# Mutations in a minibinder against an Algiphilus TfoX/Sxy family protein

The starting design is an 82-residue helical minibinder modelled against the strands and loops of a TfoX/Sxy family protein from Algiphilus sp.

Target sequence: MNADLQFAQLVADQLSEWAPIRPRRMFGGVGLFREGRMFALVYDGALYFKCNAQNAAAFDAVQAPAFCYHRQGRTIALSYRQAPEAAIDDADDLRGWADHAWRAALSKSHDTN

Starting design: MPGLSPAERRAALREALRAFREVVREAERLGPRDRELLVMPFLLETDEGQAFLSYVFENARDPGAAYSGDPFIRAYREVVRQ

Computed backbone of the complex, before any changes:
Amino acid sequence: MNADLQFAQLVADQLSEWAPIRPRRMFGGVGLFREGRMFALVYDGALYFKCNAQNAAAFDAVQAPAFCYHRQGRTIALSYRQAPEAAIDDADDLRGWADHAWRAALSKSHDTN
Amino acid sequence: MPGLSPAERRAALREALRAFREVVREAERLGPRDRELLVMPFLLETDEGQAFLSYVFENARDPGAAYSGDPFIRAYREVVRQ
Repeated sequence: MNADLQFAQLVADQLSEWAPIRPRRMFGGVGLFREGRMFALVYDGALYFKCNAQNAAAFDAVQAPAFCYHRQGRTIALSYRQAPEAAIDDADDLRGWADHAWRAALSKSHDTN
Repeated sequence: MPGLSPAERRAALREALRAFREVVREAERLGPRDRELLVMPFLLETDEGQAFLSYVFENARDPGAAYSGDPFIRAYREVVRQ
């Protein structure tokens, strides 16, 4: 049984009034897709939302950890930040975070060029 | 994405497939555990990776499970089946 998939399904159900959300298994986690575009992921029991300069301050205010990979002896922080635990229990709050993540997912990758 | 012609979108999609295959090839040389360390950042942090994911998940209900003649879905399936 994939606990991350079950958690991702719960998150998708909580967001159902905001948009149809499709959880999809990916490698070691579960991606959350809206309209075919990934805006969040569940990994090792935690929910992460896509971030950019527009929403980073909100995550910084609650000291939300970045999703990280180790690569070549370095830690690589990806553009996803852990959702506050309180938001998971409050569908309206969760929807607000998801909307900011969706807007970040729609923006271009600025620093990769 | 706004501002791209249909021809530009097709070219961007072909580049996304090429880039994905390159990352997968490099990841295979590093070993199975290292595959996710290269492929996930590509998919999550690059415009090519996002284009690849969007195409695959818009064009397949379960892209990791079923055989497909579509080269994007096939490439994705090969990675997730391992």

Binder helix 2 lies across target Phe27, Tyr69 and Leu78, while helix 3 covers target Met26 and Phe33. All structures and outcomes here are computed, and none is confirmed by experiment. Each variant is compared with its parent sequence, the best design so far. Mutated residues are always the binder's.

## L38A/L43P/F57M

Leu38 touches target Arg71, Leu43 target Phe27, and Phe57 target Arg24 and Phe33. Predicted binding deteriorates. Ala38 loses its contact, Pro43 shifts to target Met26, and Met57 adds target Gly36. Proline may distort helix 2, although its effect is not isolated.

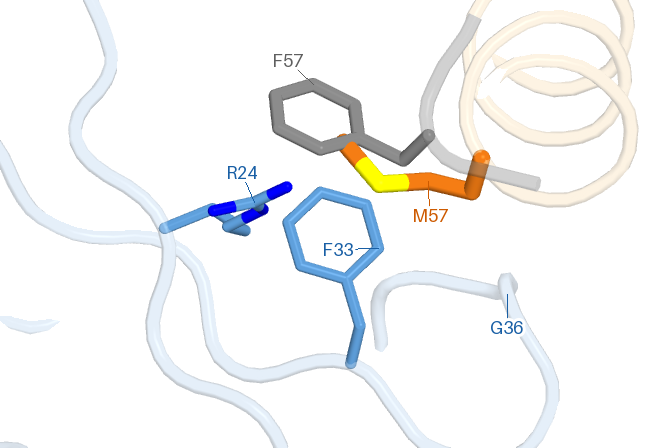
F57M beside target Arg24, Phe33 and Gly36, with the old side chain gray, the new one orange and target residues blue. Each close-up shows one of several predicted models, with close polar atoms joined by dashes; a bond that most other predictions lack is treated as absent in the text.

## R35S/E45N/D47K

Arg35 has no steady partner, Glu45 hydrogen-bonds to target Ser79, and Asp47 to the backbone of target Ser109. This variant likely ranks far below the parent sequence and cannot be placed reliably. Removing two acids near basic target residues may be responsible.

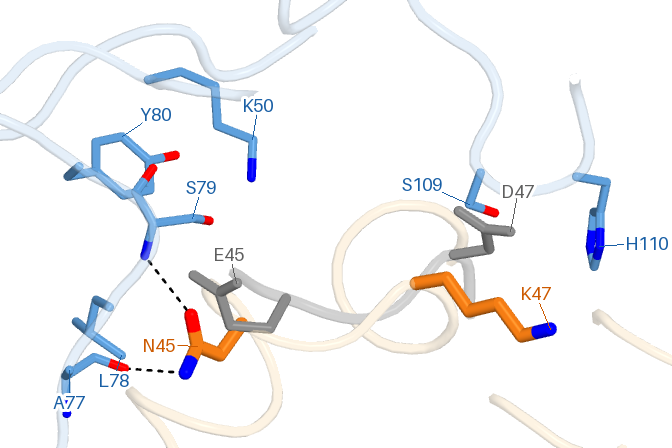
E45N/D47K with target Lys50, Ser79 and Ser109.

## L38Y/L43A/E58S

Leu38, Leu43 and Glu58 rest against target Arg71, Phe27 and Gly36, respectively. The variant is predicted to underperform its parent. Its pose is uncertain, so lost hydrophobic cover on target Phe27 is only a possible cause.

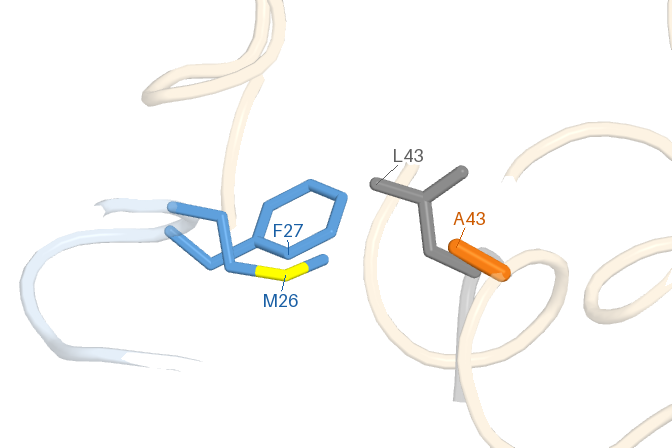
L43A with target Met26 and Phe27.

## G69A

Gly69, in helix 4, makes no stable target contact. Predicted binding improves, and G69A is carried forward. Ala69 only grazes target Phe27, but the pose shifts and binder Pro2 reaches target Glu35 and Trp102. Alanine favors helices more than glycine does and may steady the fold.

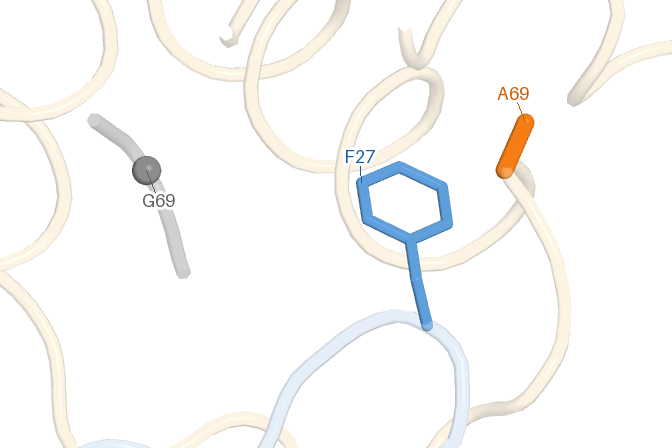
G69A near target Phe27, with the old binder laid onto the new pose.

## M40R/E45D/A65R

Met40 touches target Phe27, Tyr69 and Ile76, Glu45 now forms a salt bridge with target Lys50, and Ala65 brushes target Arg25. The variant is expected to rank below its parent. Asp45 keeps the same partners, whereas Arg40 brings charge among aromatic rings and Arg65 approaches the like-charged target Arg25. Either arginine could be costly.

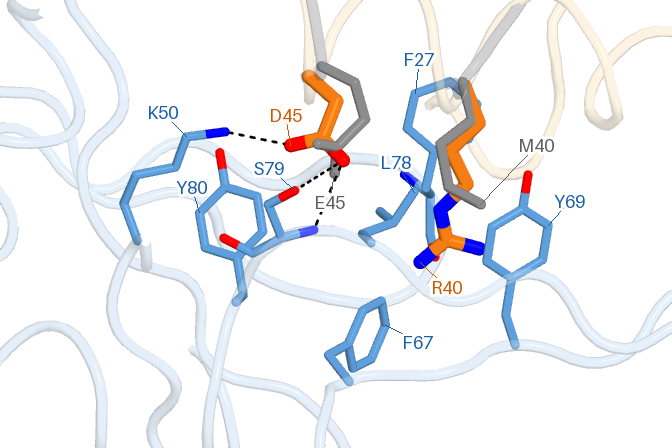
M40R/E45D with target Phe27, Lys50, Tyr69 and Ser79.

## M1L/R33G/V80A

Met1 and Val80 lack steady contacts, while Arg33 bonds through its backbone to target Arg71, bringing two positive charges together. The variant is predicted to outbind its parent and replaces it. Leu1 meets target Arg37, Gly33 keeps the backbone bond, and Ala80 stays unengaged. Reduced repulsion and the new packing may both help.

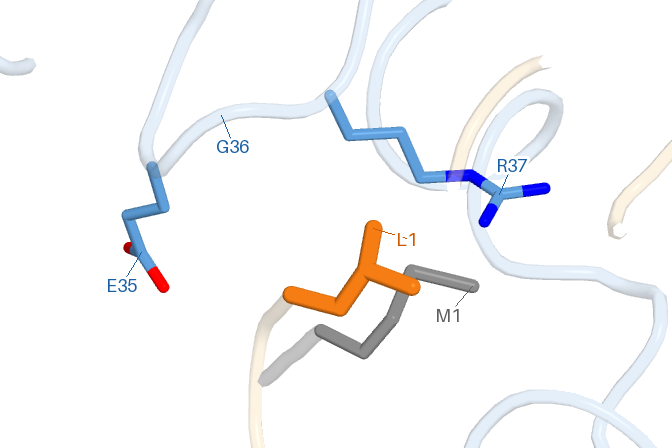
M1L with target Glu35, Gly36 and Arg37.

## L1V/E45Q/L53K

Leu1 touches target Arg37, Glu45 pairs with target Lys50, and Leu53 covers target Met26 and Phe33. Predicted binding deteriorates sharply, and no dependable pose emerges. Glutamine cannot form the salt bridge and lysine suits a hydrophobic patch poorly, so both are plausible causes.

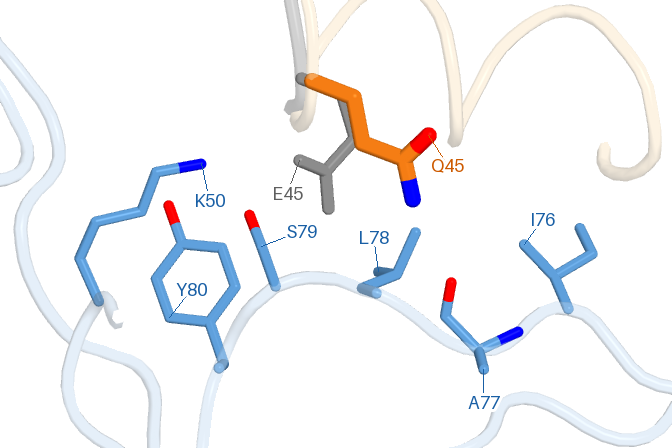
E45Q near target Lys50 and Ser79, with the variant laid onto the earlier pose.

## A51V

Ala51, in helix 3, has no lasting target contact. The variant likely ranks below its parent. Val51 has none either, so the contacts leave this unexplained, though β-branched valine is generally less suited to helices.

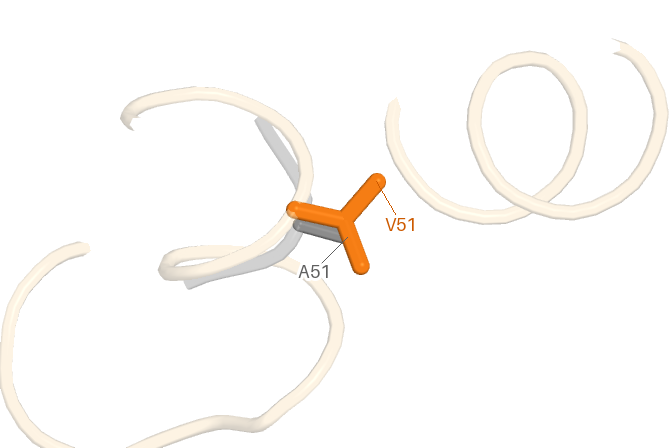
A51V, with no target residue close enough to draw.

## M40F

Met40 lies among target Phe27, Tyr69 and Leu78. With phenylalanine there, the binder is expected to underperform its parent. Phe40 keeps both aromatic partners but loses target Leu78, and neighboring contacts rearrange. Flexible methionine probably fits this site better than a rigid ring.

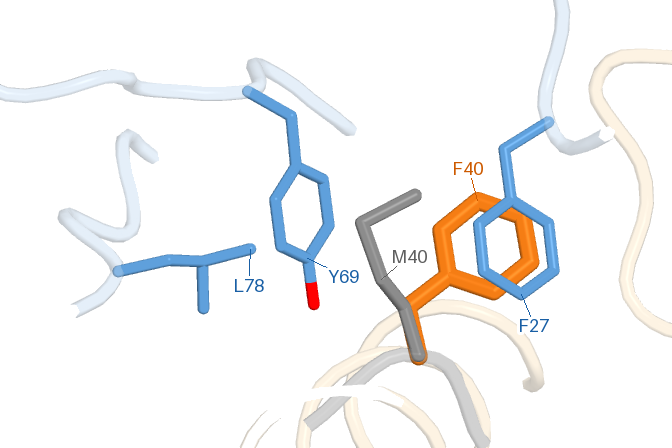
M40F with target Phe27, Tyr69 and Leu78.

## P2R/E8K/L44A

Pro2 touches target Glu35, Trp102 and Leu106, Glu8 skims target Asn113, and Leu44 contacts target Met38 and Leu78. Computed binding deteriorates greatly. Arg2 retains only target Glu35, Ala44 only target Leu78, and Lys8 nothing. Lost hydrophobic packing probably outweighs a new salt bridge between binder Asp62 and target Arg24.

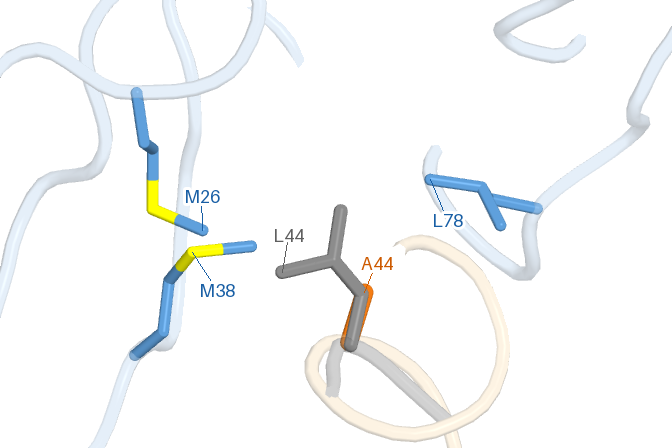
L44A with target Met26, Met38 and Leu78.

## E45D/D47P/D62N

Glu45 and Asp47 form salt bridges with target Lys50 and Arg37, respectively, and Asp62 grazes target Arg25. The variant likely ranks far below its parent. Asp45 keeps its bridge, Pro47 trades its partners for target His110, and Asn62 brushes target Arg24. Losing two negative charges may matter, but neither loss is isolated.

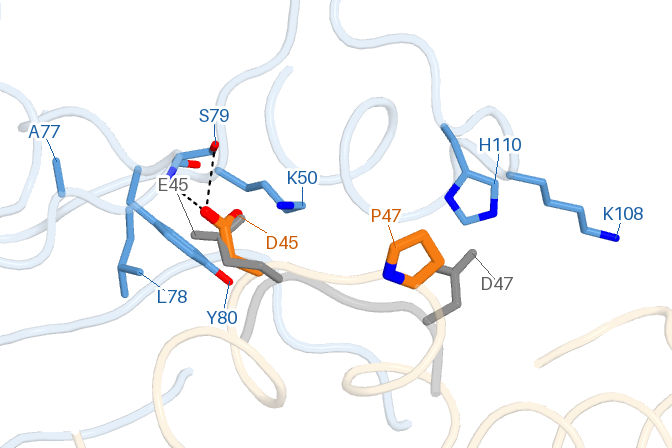
E45D/D47P with target Lys50, Ser79, Lys108 and His110.

## L1F/S54T/A65T

Leu1, Ser54 and Ala65 sit against target Arg37, Gly36 and Arg25, respectively. The variant is predicted to underperform its parent by a wide margin. Phe1 keeps its partner, Thr54 adds a hydrogen bond to the target Gly36 backbone, and Thr65 makes lighter contact. These modest changes do not explain the drop.

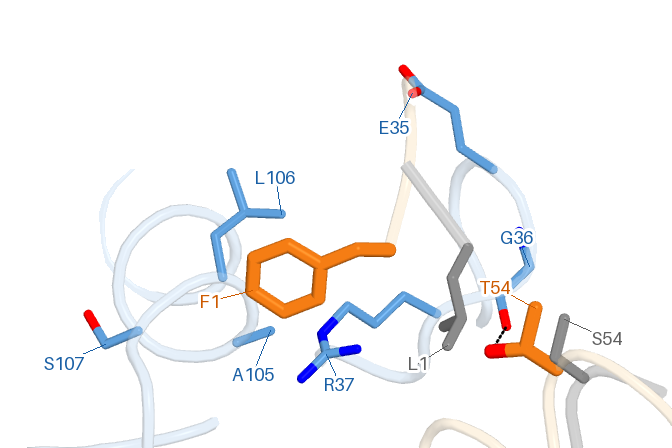
L1F/S54T with target Glu35, Gly36 and Arg37.

## L1M/G33R/E45D

Leu1 touches target Arg37, Gly33 bonds to target Arg71, and Glu45 pairs with target Lys50. Modelled binding deteriorates. Asp45 preserves its contacts, but Met1 disengages and Arg33 again sets positive charge beside target Arg71. This suggests that the two reversions undo an earlier gain.

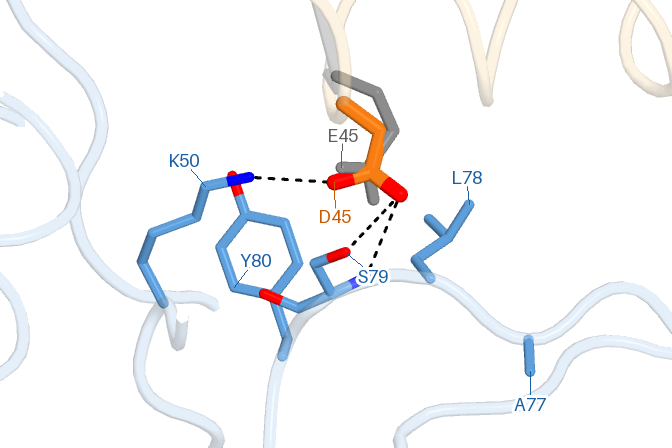
E45D with target Lys50, Leu78 and Ser79.

## L4N/E36L/L53I

Leu4 has no steady partner, Glu36 touches target Phe27 and Tyr69 and pairs with target Arg71, and Leu53 covers target Met26 and Phe33. The variant likely ranks alongside its parent, which is retained. Asn4 stays unengaged, Leu36 loses the salt bridge but bonds through its backbone to target Tyr69, and Ile53 keeps target Phe33. That bridge seems dispensable here.

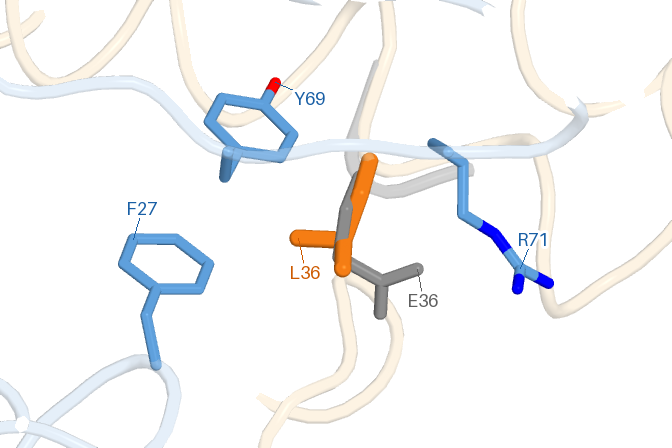
E36L with target Phe27, Tyr69 and Arg71.

## Q50A/P71D/R81A

Gln50 touches target Arg37 and hydrogen-bonds to the target Met38 backbone, while Pro71 and Arg81, in helix 4, lack steady contacts. The variant is predicted to outbind its parent and is carried forward. Ala50 keeps only the packing, and Asp71 and Ala81 remain unengaged. Binder Val39 gains target Phe27, and the binder Leu44 backbone bonds to target Lys50. A more regular helix 4 or a more negative charge may contribute, but no single mutation can be credited.

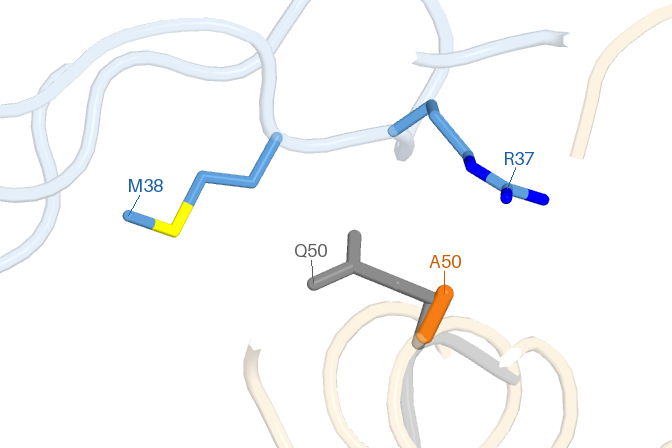
Q50A with target Arg37 and Met38.

## P41W

Pro41, in helix 2, rests on target Ile76. Predicted binding remains comparable, and the parent stands. Trp41 only skims target Ile76 and Leu78, so its bulk apparently adds little useful packing.

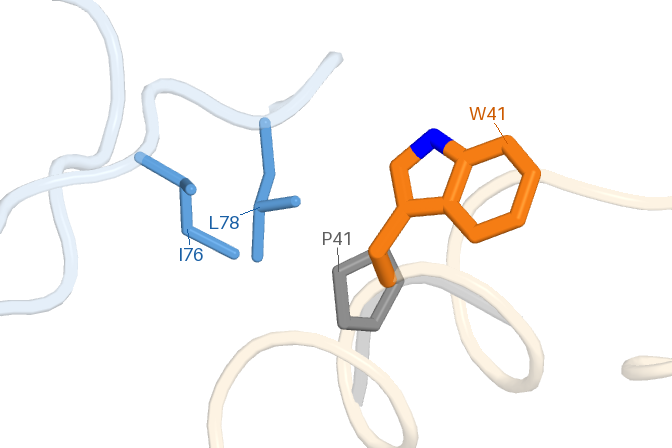
P41W with target Ile76 and Leu78.

## E45D

Glu45 pairs with target Lys50, touches target Leu78 and hydrogen-bonds to target Ser79. The variant likely ranks level with its parent, which is kept. Asp45 preserves these interactions, although binder Asp47 loses its salt bridge. The shorter acid seems sufficient, which points to the accompanying mutations in earlier E45D variants.

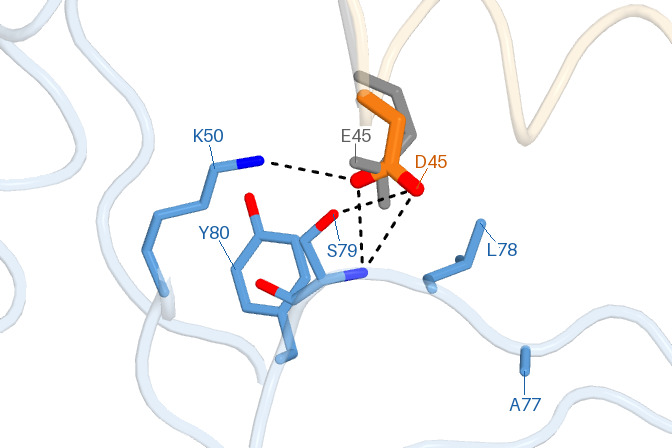
E45D with target Lys50, Leu78 and Ser79.

## L1Q/E36G/D47P

Leu1 now lightly touches target Glu35, Gly36 and Arg37, Glu36 contacts target Phe27 and Tyr69, and Asp47 engages target Arg37, Lys108 and Ser109. The variant is expected to match its parent and is not adopted. Gln1 hydrogen-bonds to target Arg37, while Gly36 and Pro47 make only faint contacts. Either these two acids contribute little or new contacts compensate.

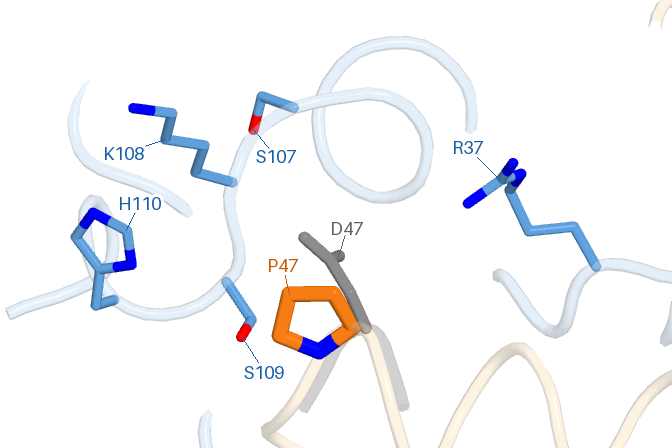
D47P with target Arg37, Lys108 and Ser109.

## P2N/S54Y/A66W

Pro2 touches target Glu35, Trp102 and Leu106, Ser54 bonds to the target Gly36 backbone, and Ala66 meets target Arg25. Predicted binding deteriorates. Asn2 hydrogen-bonds to target Glu35 but leaves both hydrophobic partners, Tyr54 loses its hydrogen bond, and Trp66 keeps its contact. The losses at positions 2 and 54 are plausible causes.

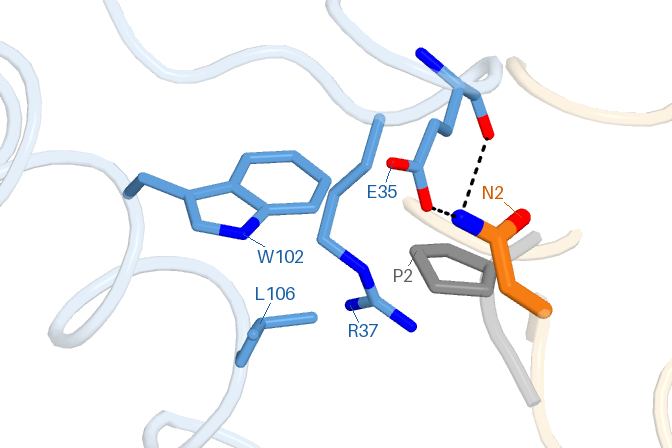
P2N with target Glu35, Trp102 and Leu106.

## The final design and what the target favors

The best design combines G69A, M1L/R33G/V80A and Q50A/P71D/R81A. It is predicted to bind far better than the starting design, with a confidently modelled interface.

Final sequence: LPGLSPAERRAALREALRAFREVVREAERLGPGDRELLVMPFLLETDEGAAFLSYVFENARDPGAAYSADDFIRAYREVAAQ

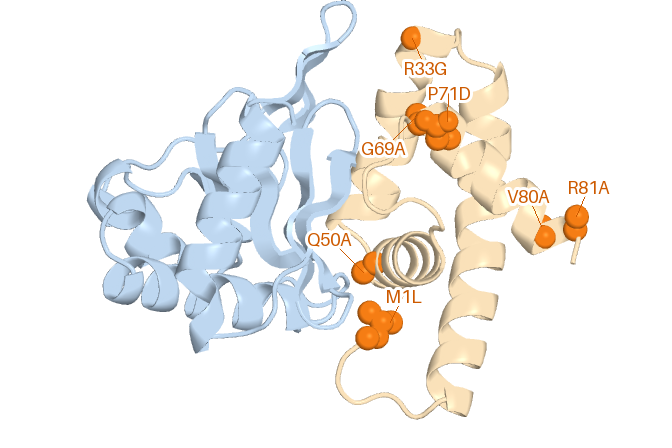
The final complex, with the target pale blue, the binder pale orange and side chains that differ from the start as orange spheres.

The predictions favor a hydrophobic center: flexible Met40 against target Phe27, Tyr69 and Leu78, Leu43 on target Phe27, Leu44 on target Met38, and Leu53 and Phe57 over target Met26 and Phe33. They also favor an acid, glutamate or aspartate, at binder position 45, facing target Lys50 and Ser79. At the edges, they favor Pro2 against target Trp102 and Leu106, small Ser54 beside target Gly36, and alanine over glycine at binder position 69. Binder positions 36 and 41 appear more tolerant.

The predictions disfavor positive charge beside target Arg71 or Arg25, charged or truncated side chains in the hydrophobic center, a neutral amide at binder position 45, and the mutations M40F and A51V. Most of these preferences are inferred from combined mutations, since only G69A, A51V, M40F, P41W and E45D are examined alone.